# Fitting an antibody to the protein component of ribonuclease P

How does a binder grip a surface where positively charged lysines and arginines, neutral polar groups and oily side chains lie side by side? Burying a polar group costs it its water, so each contact involves a trade. That is the problem an antibody Fv faces on the ribonuclease P protein component of Geobacillus sp. All structures and binding effects here are predicted by computation, and none is measured.

Target sequence: MKKKYRIKKNKEFQEVFQRGTSMANRQFVIYMLDRPEQPYFRIGLSVSKKLGKAVVRNRIKRYIRQVFLEMKDDIMPQKDYVIIARLPVAEMTYFEVKKSLLHVLRKAGALKRDIK

Starting antibody: VH: QVQLVESGGGVVRPGRSLRLSCAASGFTFSNYSMNWVRQAPGKGLEWVAYIKSPGDLKYYRDSVKGRFTISRDDSKNTLYLQMNSLRTEDTAVYYCARQDLDLDSDKNPFHYMAVWGLGTTVTVSS VL: DIVMTQSPLSLSVTPGEPASISCRSSQSLVDSFGLNLVDWYLQKPGHSPQLLIYLNSNRFSGVPDRFSGSGSGTEYTLKISRVEAEDVGVYYCMQSLQYPYTFGQGTKLEIK

The predicted pose of the binder on its target:
């Protein structure tokens, strides 16, 4: 996933958490902040040490990034998303992560209407 | 200098209304959620209400729901508490407190209240 | 509402001696990320509350290292390793796991 699609600075994460809206399911919490001047979306990831060792956490991060990459054209642009992985995610396969992320994104109104 | 200054307290009879203000300076007010916390004479601290920036999420303690309204005007850097149908039990010093958000090394958010105003006194008596 | 119960409610300490204040919650204060959502405040006489400890064990900026917090679940403790005259006031624990936020009753610390 290209660097332009990633939130990196702590201040930017803080802004999304402080001013954004949120939606959750059992596996994820997403925070969303409108960025009207940004023609694309960005993502930031929060994966706690409680989910496991570095190998597990890096796998979870890769899964989340891959979902957003695969669904790039289906996810609403002009937003910053911060995705928080909850404890059940530590035991999930890629397909389970994708299914759960799409579920919470749909609940949040973050998917374009015409996705399959 | 980060500062919060409350005003609008006074002495009123039960059933009347007051509007408290909290003037913020020295920081970007619109980036912060805000709280009201009160303290009855000789008693402990009691949280009253919360408002998120830009004001689309509010929470209240049960004893003030329907009577108190928290609001904010980010263009004026001001937090408000409209207090209607005041009761003697509402007698207290009222503090505004800024809700700070910080991140741990995993980007998990957490909150604390490190910036408090000086307080304004509300007395409700007949 | 989550009930926070402090013990003792009053404490008289000789300068230089340790002090310990406990706080018990009516339910676990551990959030879904494993954080203990307990903060400690000191209110000095005639002043607004000031933050001492956030997230159970983190000292806020400028707080002396003689203050420490510990605990987990439903049991939390604030310790002062060597009490000084400036530590006089009322100490409060507070939970921020869920609204309404709730405080303990307060512990008044005095110097003998």

Numbering runs sequentially along each chain and follows no antibody scheme. Antibody residues are marked heavy-chain or light-chain; all others are the target's. The parent sequence is the best design so far.

## 1. Heavy-chain L101I and H111F

In CDR-H3, heavy-chain Leu101 rests against Gln14, Phe17 and Gln18 and hydrogen-bonds to Gln14 through its backbone; heavy-chain His111 has no lasting contact. Do L101I and H111F improve recognition of the target?

No, predicted recognition worsens. Isoleucine keeps the packing but loses the bond, and heavy-chain Pro109 leaves Ile84. The phenylalanine finds no partner. The loop may have shifted.

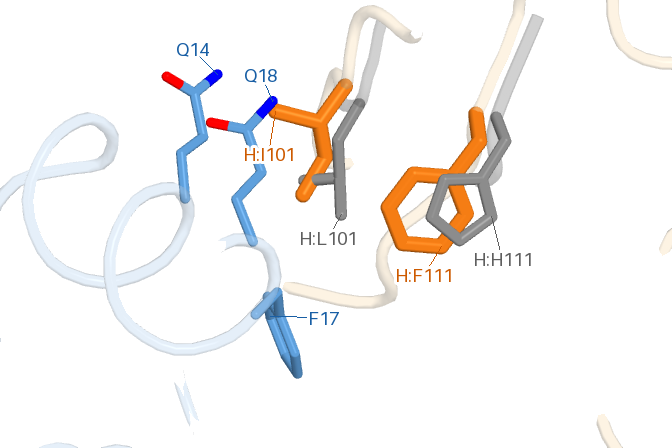
Heavy-chain L101I and H111F with Gln14, Phe17 and Gln18; old side chains are gray, new ones orange and target residues blue. These views use one predicted model apiece and draw its polar contacts as dashes; the text follows the consensus of the predictions, so the two can differ.

## 2. Heavy-chain L103Y and P109L

Heavy-chain Leu103 nestles among Asn10, Phe13, Gln14 and Phe17, while heavy-chain Pro109 touches Phe17 and Ile84. For binding, is the L103Y and P109L variant an upgrade or a downgrade?

A large predicted downgrade. The antibody can no longer be placed reliably. Both replacements are bulkier, so crowding around Phe17 is plausible.

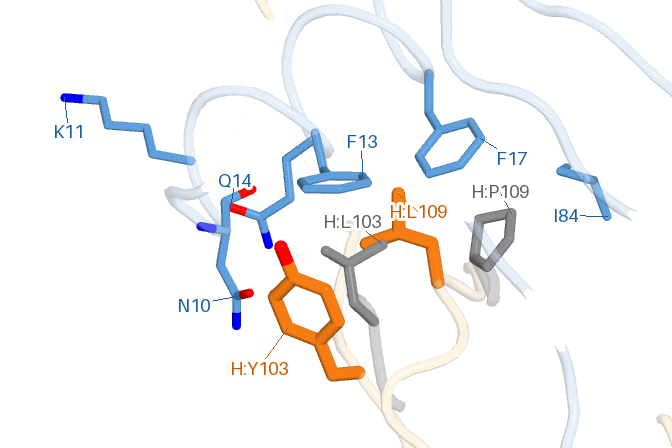
Heavy-chain L103Y and P109L, overlaid on the parent's pose, near Phe13, Phe17 and Ile84.

## 3. Heavy-chain S53A, D106N and P109A

Heavy-chain Ser53 grazes Gln18 and Arg19. Heavy-chain Asp106 contacts Ser46 through Lys49, forming a salt bridge with the lysine, and heavy-chain Pro109 meets Phe17 and Ile84. True or false: S53A, D106N and P109A would cost some binding.

True, much predicted binding is lost, and the pose becomes uncertain. Losing proline's rigid ring may loosen the loop, though no mutation is isolated.

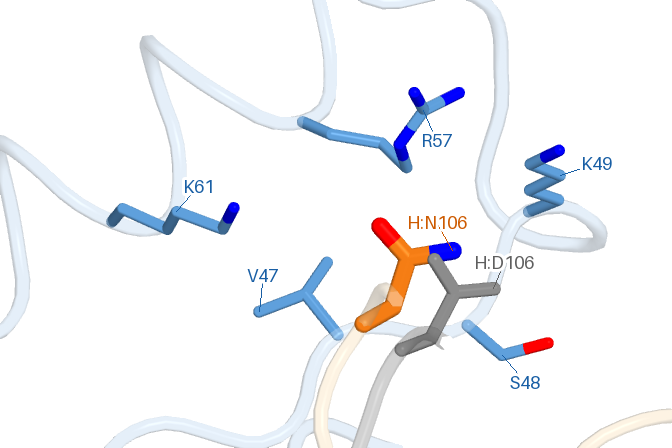
Heavy-chain D106N with Val47, Ser48 and Lys49.

## 4. Heavy-chain L101I, D106N and N108F

Heavy-chain Leu101 lies on the Gln14 helix, heavy-chain Asp106 pairs with Lys49, and heavy-chain Asn108 hydrogen-bonds to Ser46. Is binding gained or reduced with L101I, D106N and N108F?

Gained, by prediction, and this becomes the parent sequence. The new phenylalanine leans on Ile84, isoleucine stays on the helix, and the new asparagine touches only Ser48. The salt bridge and several hydrogen bonds disappear, so burying nonpolar surface may outweigh them.

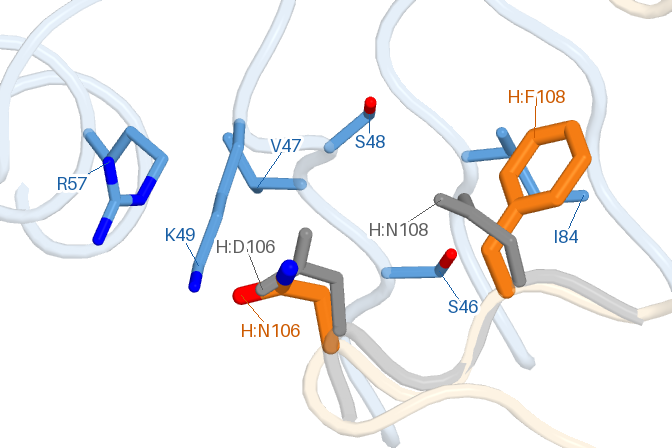
Heavy-chain D106N and N108F with Ser46, Ser48, Lys49 and Ile84.

## 5. Heavy-chain S53A and light-chain L35Y

Heavy-chain Ser53 skims Gln18 and Arg19; light-chain Leu35, in CDR-L1, has no stable partner. Do S53A and L35Y confer improved recognition?

Yes, predicted recognition improves, and both carry forward. Tyrosine hydrogen-bonds to Ser48 and lies against Ser48 and Lys50. Light-chain Ser32 now engages Arg86 and Leu87, although heavy-chain Ile101 loses its bond to Gln14. Since alanine adds no contact, tyrosine's reach and hydroxyl are the likelier explanation.

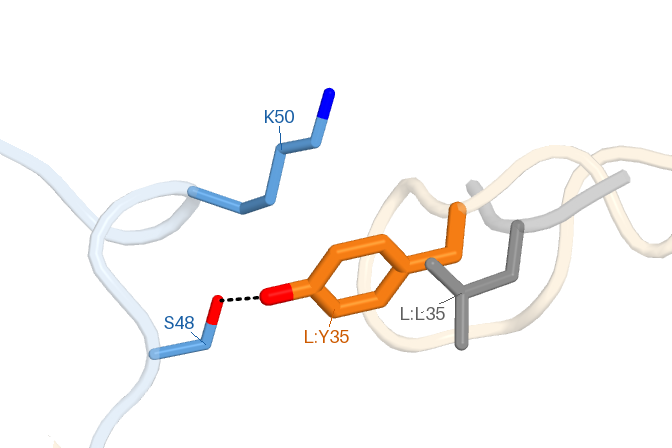
Light-chain L35Y with Ser48 and Lys50.

## 6. Heavy-chain S105E and H111F

Neither heavy-chain Ser105 nor heavy-chain His111 holds steadily to the target. Are S105E and H111F an upgrade or a downgrade?

A predicted upgrade, and both join the parent sequence. Glutamate makes no lasting contact, phenylalanine only brushes Phe17, and heavy-chain Ile101 regains packing against Gln14. These contacts explain little; longer-range attraction between glutamate and the positive surface is one possibility.

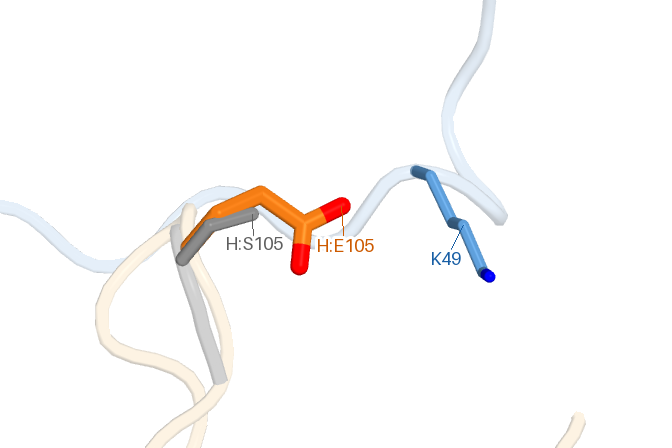
Heavy-chain S105E with Lys49.

## 7. Heavy-chain F108Y and F111V, light-chain F33W

Heavy-chain Phe108 now touches Ser48 and Ile84, with a backbone bond to Ser46. Heavy-chain Phe111 brushes Phe17, and light-chain Phe33 covers Val29, Ile84, Ala85 and Arg86. True or false: F108Y, F111V and F33W would cost some binding.

False; predicted binding is about the same, and the parent sequence stays. Tyrosine keeps the packing without the Ser46 bond, valine is out of contact, and tryptophan covers a similar patch while bonding to the Ala85 backbone. Both sites beside Ile84 appear to accept another aromatic ring.

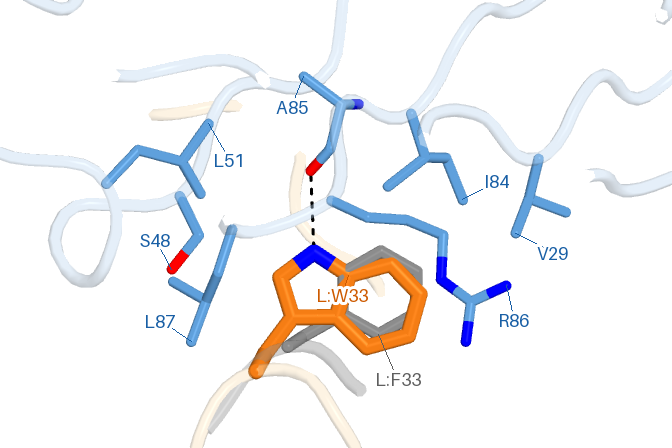
Light-chain F33W with Val29, Ile84, Ala85 and Arg86.

## 8. Heavy-chain P54Y, I101H and F108Q

Heavy-chain Pro54 just reaches Arg19, heavy-chain Ile101 spans Gln14, Phe17 and Gln18, and heavy-chain Phe108 covers Ser48 and Ile84. Is binding gained or reduced with P54Y, I101H and F108Q?

Sharply reduced, in the prediction. Tyrosine adds packing against Gln18 and Arg19, but histidine retains only Gln18, and glutamine bonds to Ser46 without the ring's packing. Reduced cover of Phe17 and Ile84 probably dominates.

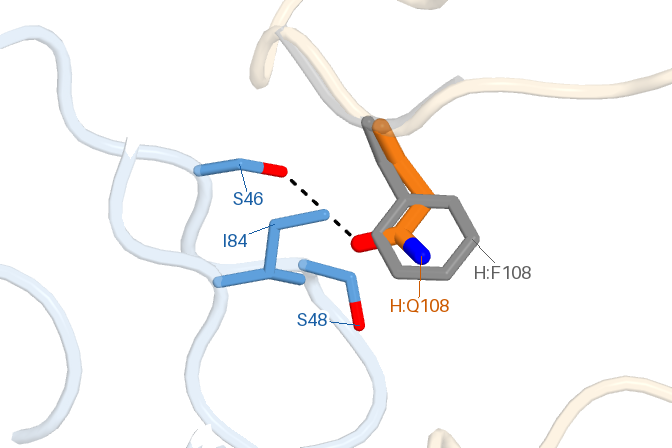
Heavy-chain F108Q with Ser46, Ser48 and Ile84.

## 9. Heavy-chain K107F, F108N and P109A

Heavy-chain Lys107 bonds to Asn10 and Ser46 and lies along Phe13; heavy-chain Phe108 and Pro109 share Ile84. Do K107F, F108N and P109A improve recognition?

No, predicted recognition worsens greatly. The new phenylalanine keeps Phe13 but cannot supply lysine's bond to Asn10. Asparagine bonds to Ser46 and alanine touches Phe17, yet neither reaches Ile84, a likely part of the loss.

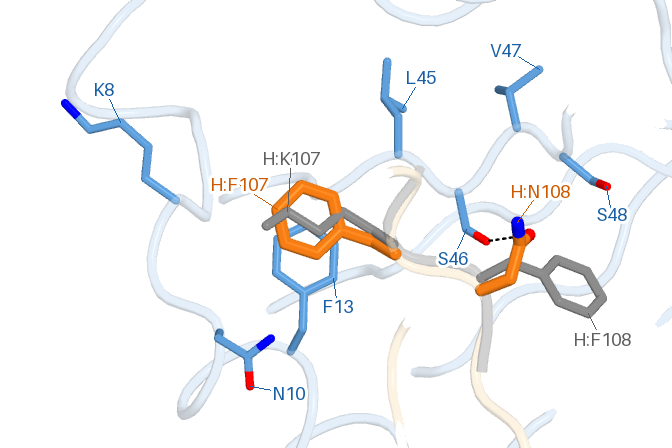
Heavy-chain K107F and F108N with Asn10, Phe13, Ser46 and Ser48.

## 10. Heavy-chain K52S and light-chain S32M

Heavy-chain Lys52 hydrogen-bonds to the backbone of Gln18 and Gly20. Light-chain Ser32 bonds to Arg86 and, backbone to backbone, to Leu87. Is the K52S and S32M variant an upgrade or a downgrade?

A predicted downgrade. All those bonds vanish, leaving methionine resting on Arg86. Serine is presumably too short to replace lysine, though either mutation could contribute.

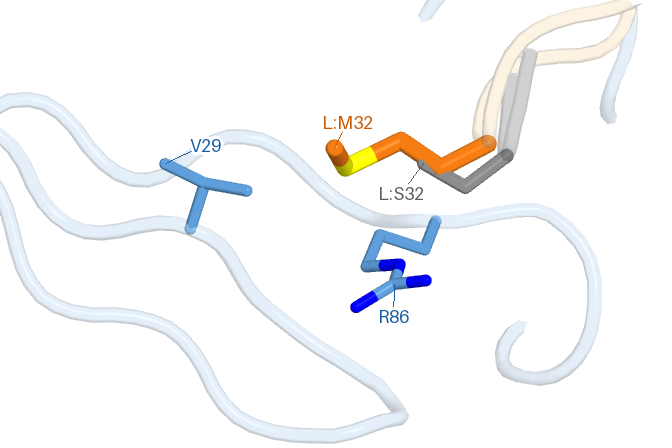
Light-chain S32M with Val29 and Arg86.

## 11. Heavy-chain S30Y and F108Q, light-chain F33Q

The backbone of heavy-chain Ser30 bonds to Arg19, while heavy-chain Phe108 and light-chain Phe33 both press against Ile84. True or false: S30Y, F108Q and F33Q would cost some binding.

True, predicted binding falls. Tyrosine lies against Arg19, the heavy-chain glutamine bonds to Ser46, and the light-chain glutamine makes only glancing contacts. Polar amides seem poor substitutes for rings on this oily patch.

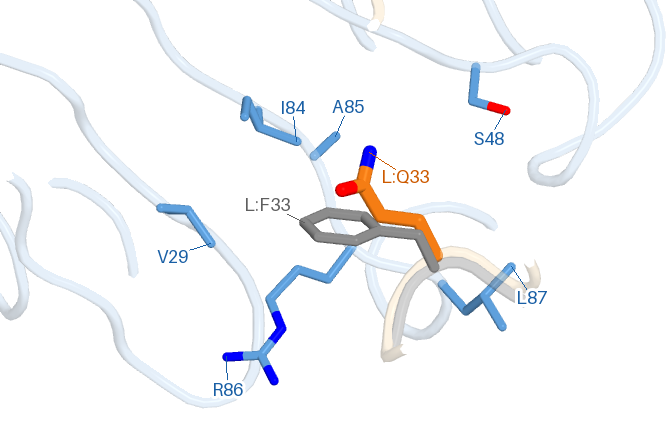
Light-chain F33Q with Val29, Ile84, Ala85 and Arg86.

## 12. Heavy-chain A53Y and light-chain S32E

Heavy-chain Ala53 grazes Gln18 and Arg19; light-chain Ser32 bonds to Arg86 and Leu87. Is binding gained or reduced with A53Y and S32E?

Neither; predicted binding is about unchanged, and the parent sequence stands. Tyrosine bonds to Arg19 and glutamate forms a salt bridge with Arg86. Lost backbone bonds to Leu87 and Ser46, and lost packing against Val29, may cancel those gains.

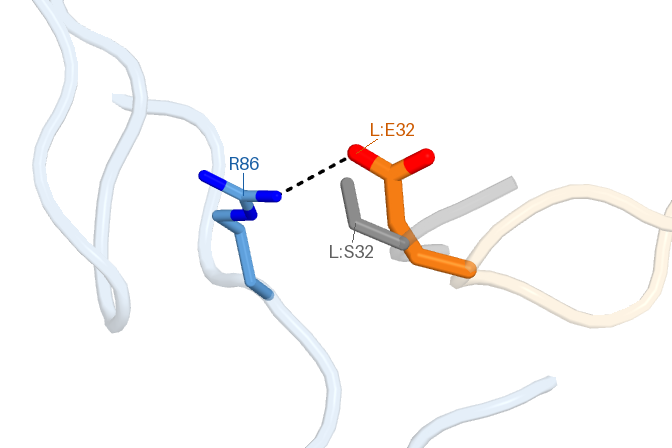
Light-chain S32E with Arg86.

## 13. Heavy-chain L103Q, light-chain S32E and G34L

Heavy-chain Leu103 sits against Asn10, Phe13, Gln14 and Phe17. Light-chain Ser32 holds Arg86 and Leu87, and light-chain Gly34 skims Lys50 and Leu87. Do L103Q, S32E and G34L improve recognition?

No, predicted recognition is far worse. Glutamate pairs with Arg86 and the new leucine meets Leu87, but glutamine, though bonded to Gln14, abandons both phenylalanines. Because design 12 tolerates S32E, suspicion falls on that lost packing, or on replacing a flexible glycine.

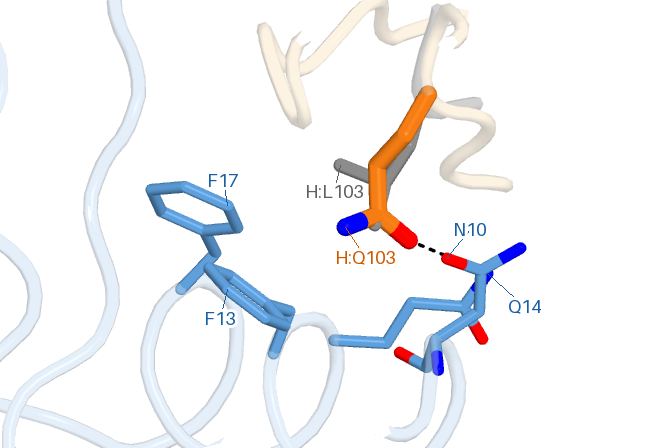
Heavy-chain L103Q with Asn10, Phe13, Gln14 and Phe17.

## 14. Heavy-chain S33G and light-chain S32Y

Heavy-chain Ser33 hardly reaches Gln18, while light-chain Ser32 bonds to Arg86 and Leu87. Are S33G and S32Y an upgrade or a downgrade?

Neither; the prediction is a sideways move, and they are not kept. Glycine has no steady contact and tyrosine rests on Arg86. A new backbone bond from light-chain Gly34 to Lys50 may offset the missing serine bonds.

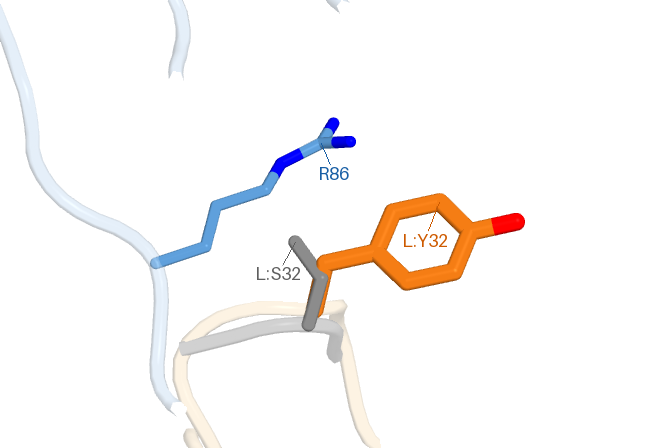
Light-chain S32Y with Arg86.

## 15. Heavy-chain F108N and light-chain Y35L

Heavy-chain Phe108 covers Ser48 and Ile84, and light-chain Tyr35 engages Ser48 and Lys50. True or false: restoring the starting residues with F108N and Y35L would cost some binding.

True, predicted binding drops steeply. Asparagine bonds to Ser46 and Ser48 but misses Ile84, and leucine falls out of contact. The extra hydrogen bonds apparently cannot replace the two rings.

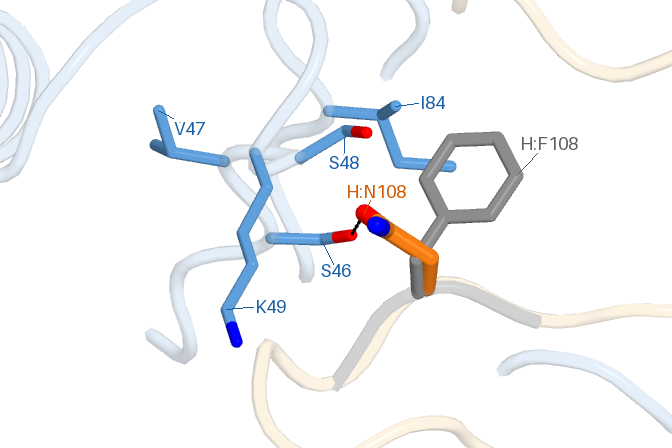
Heavy-chain F108N with Ser46, Ser48 and Ile84.

## 16. Heavy-chain P109L and light-chain F33G

Heavy-chain Pro109 bridges Phe17 and Ile84; light-chain Phe33 covers Val29 and Ile84 through Arg86. Is binding gained or reduced with P109L and F33G?

Greatly reduced, by prediction, with no dependable pose to inspect. Removing the aromatic ring and the proline's constraint probably undermines both chains' hold around Ile84.

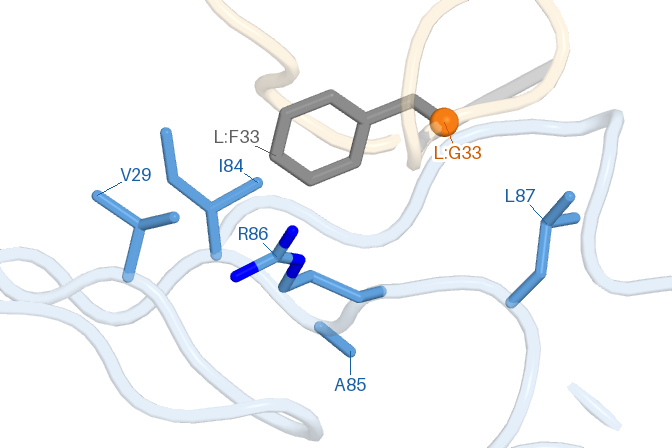
Light-chain F33G, overlaid on the parent's pose, near Val29, Ile84 and Arg86.

## Which design comes out best?

Design 6 does, with far better predicted binding than the starting antibody. It carries heavy-chain S53A, L101I, S105E, D106N, N108F and H111F, plus light-chain L35Y.

Final sequence: VH: QVQLVESGGGVVRPGRSLRLSCAASGFTFSNYSMNWVRQAPGKGLEWVAYIKAPGDLKYYRDSVKGRFTISRDDSKNTLYLQMNSLRTEDTAVYYCARQDIDLDENKFPFFYMAVWGLGTTVTVSS VL: DIVMTQSPLSLSVTPGEPASISCRSSQSLVDSFGYNLVDWYLQKPGHSPQLLIYLNSNRFSGVPDRFSGSGSGTEYTLKISRVEAEDVGVYYCMQSLQYPYTFGQGTKLEIK

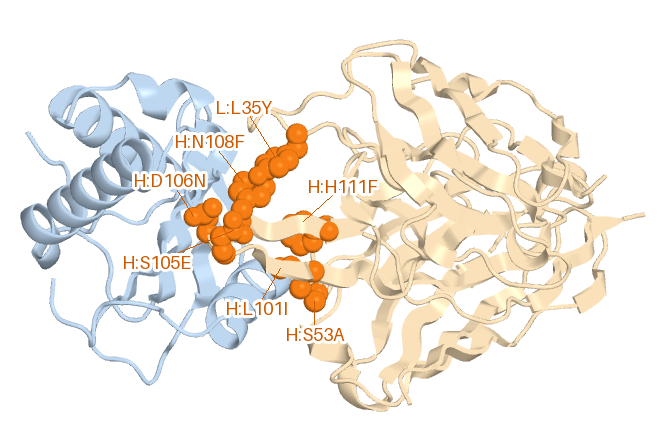
The final complex, with the target pale blue, the antibody pale orange and side chains that differ from the start as orange spheres.

## What does this target want from a binder?

The predictions favor nonpolar cover over Phe13, Phe17 and Ile84, although the mutations come in groups and individual roles are inferred. That means aliphatic side chains at heavy-chain 101 and 103, proline at heavy-chain 109, and aromatic rings at heavy-chain 108 and light-chain 33.

Around that core, they favor side chains long enough to reach a hydrogen-bond partner: light-chain Tyr35 to Ser48, heavy-chain Lys107 to Asn10, and heavy-chain Lys52 to the target backbone. Heavy-chain 53 and light-chain 32 look more permissive.

They disfavor trading core packing for polar amides, enlarging heavy-chain Leu103 and replacing heavy-chain Pro109. Despite the site's positive charge, salt bridges appear optional: one design improves while losing the bridge to Lys49, and neither design that adds one to Arg86 comes out ahead.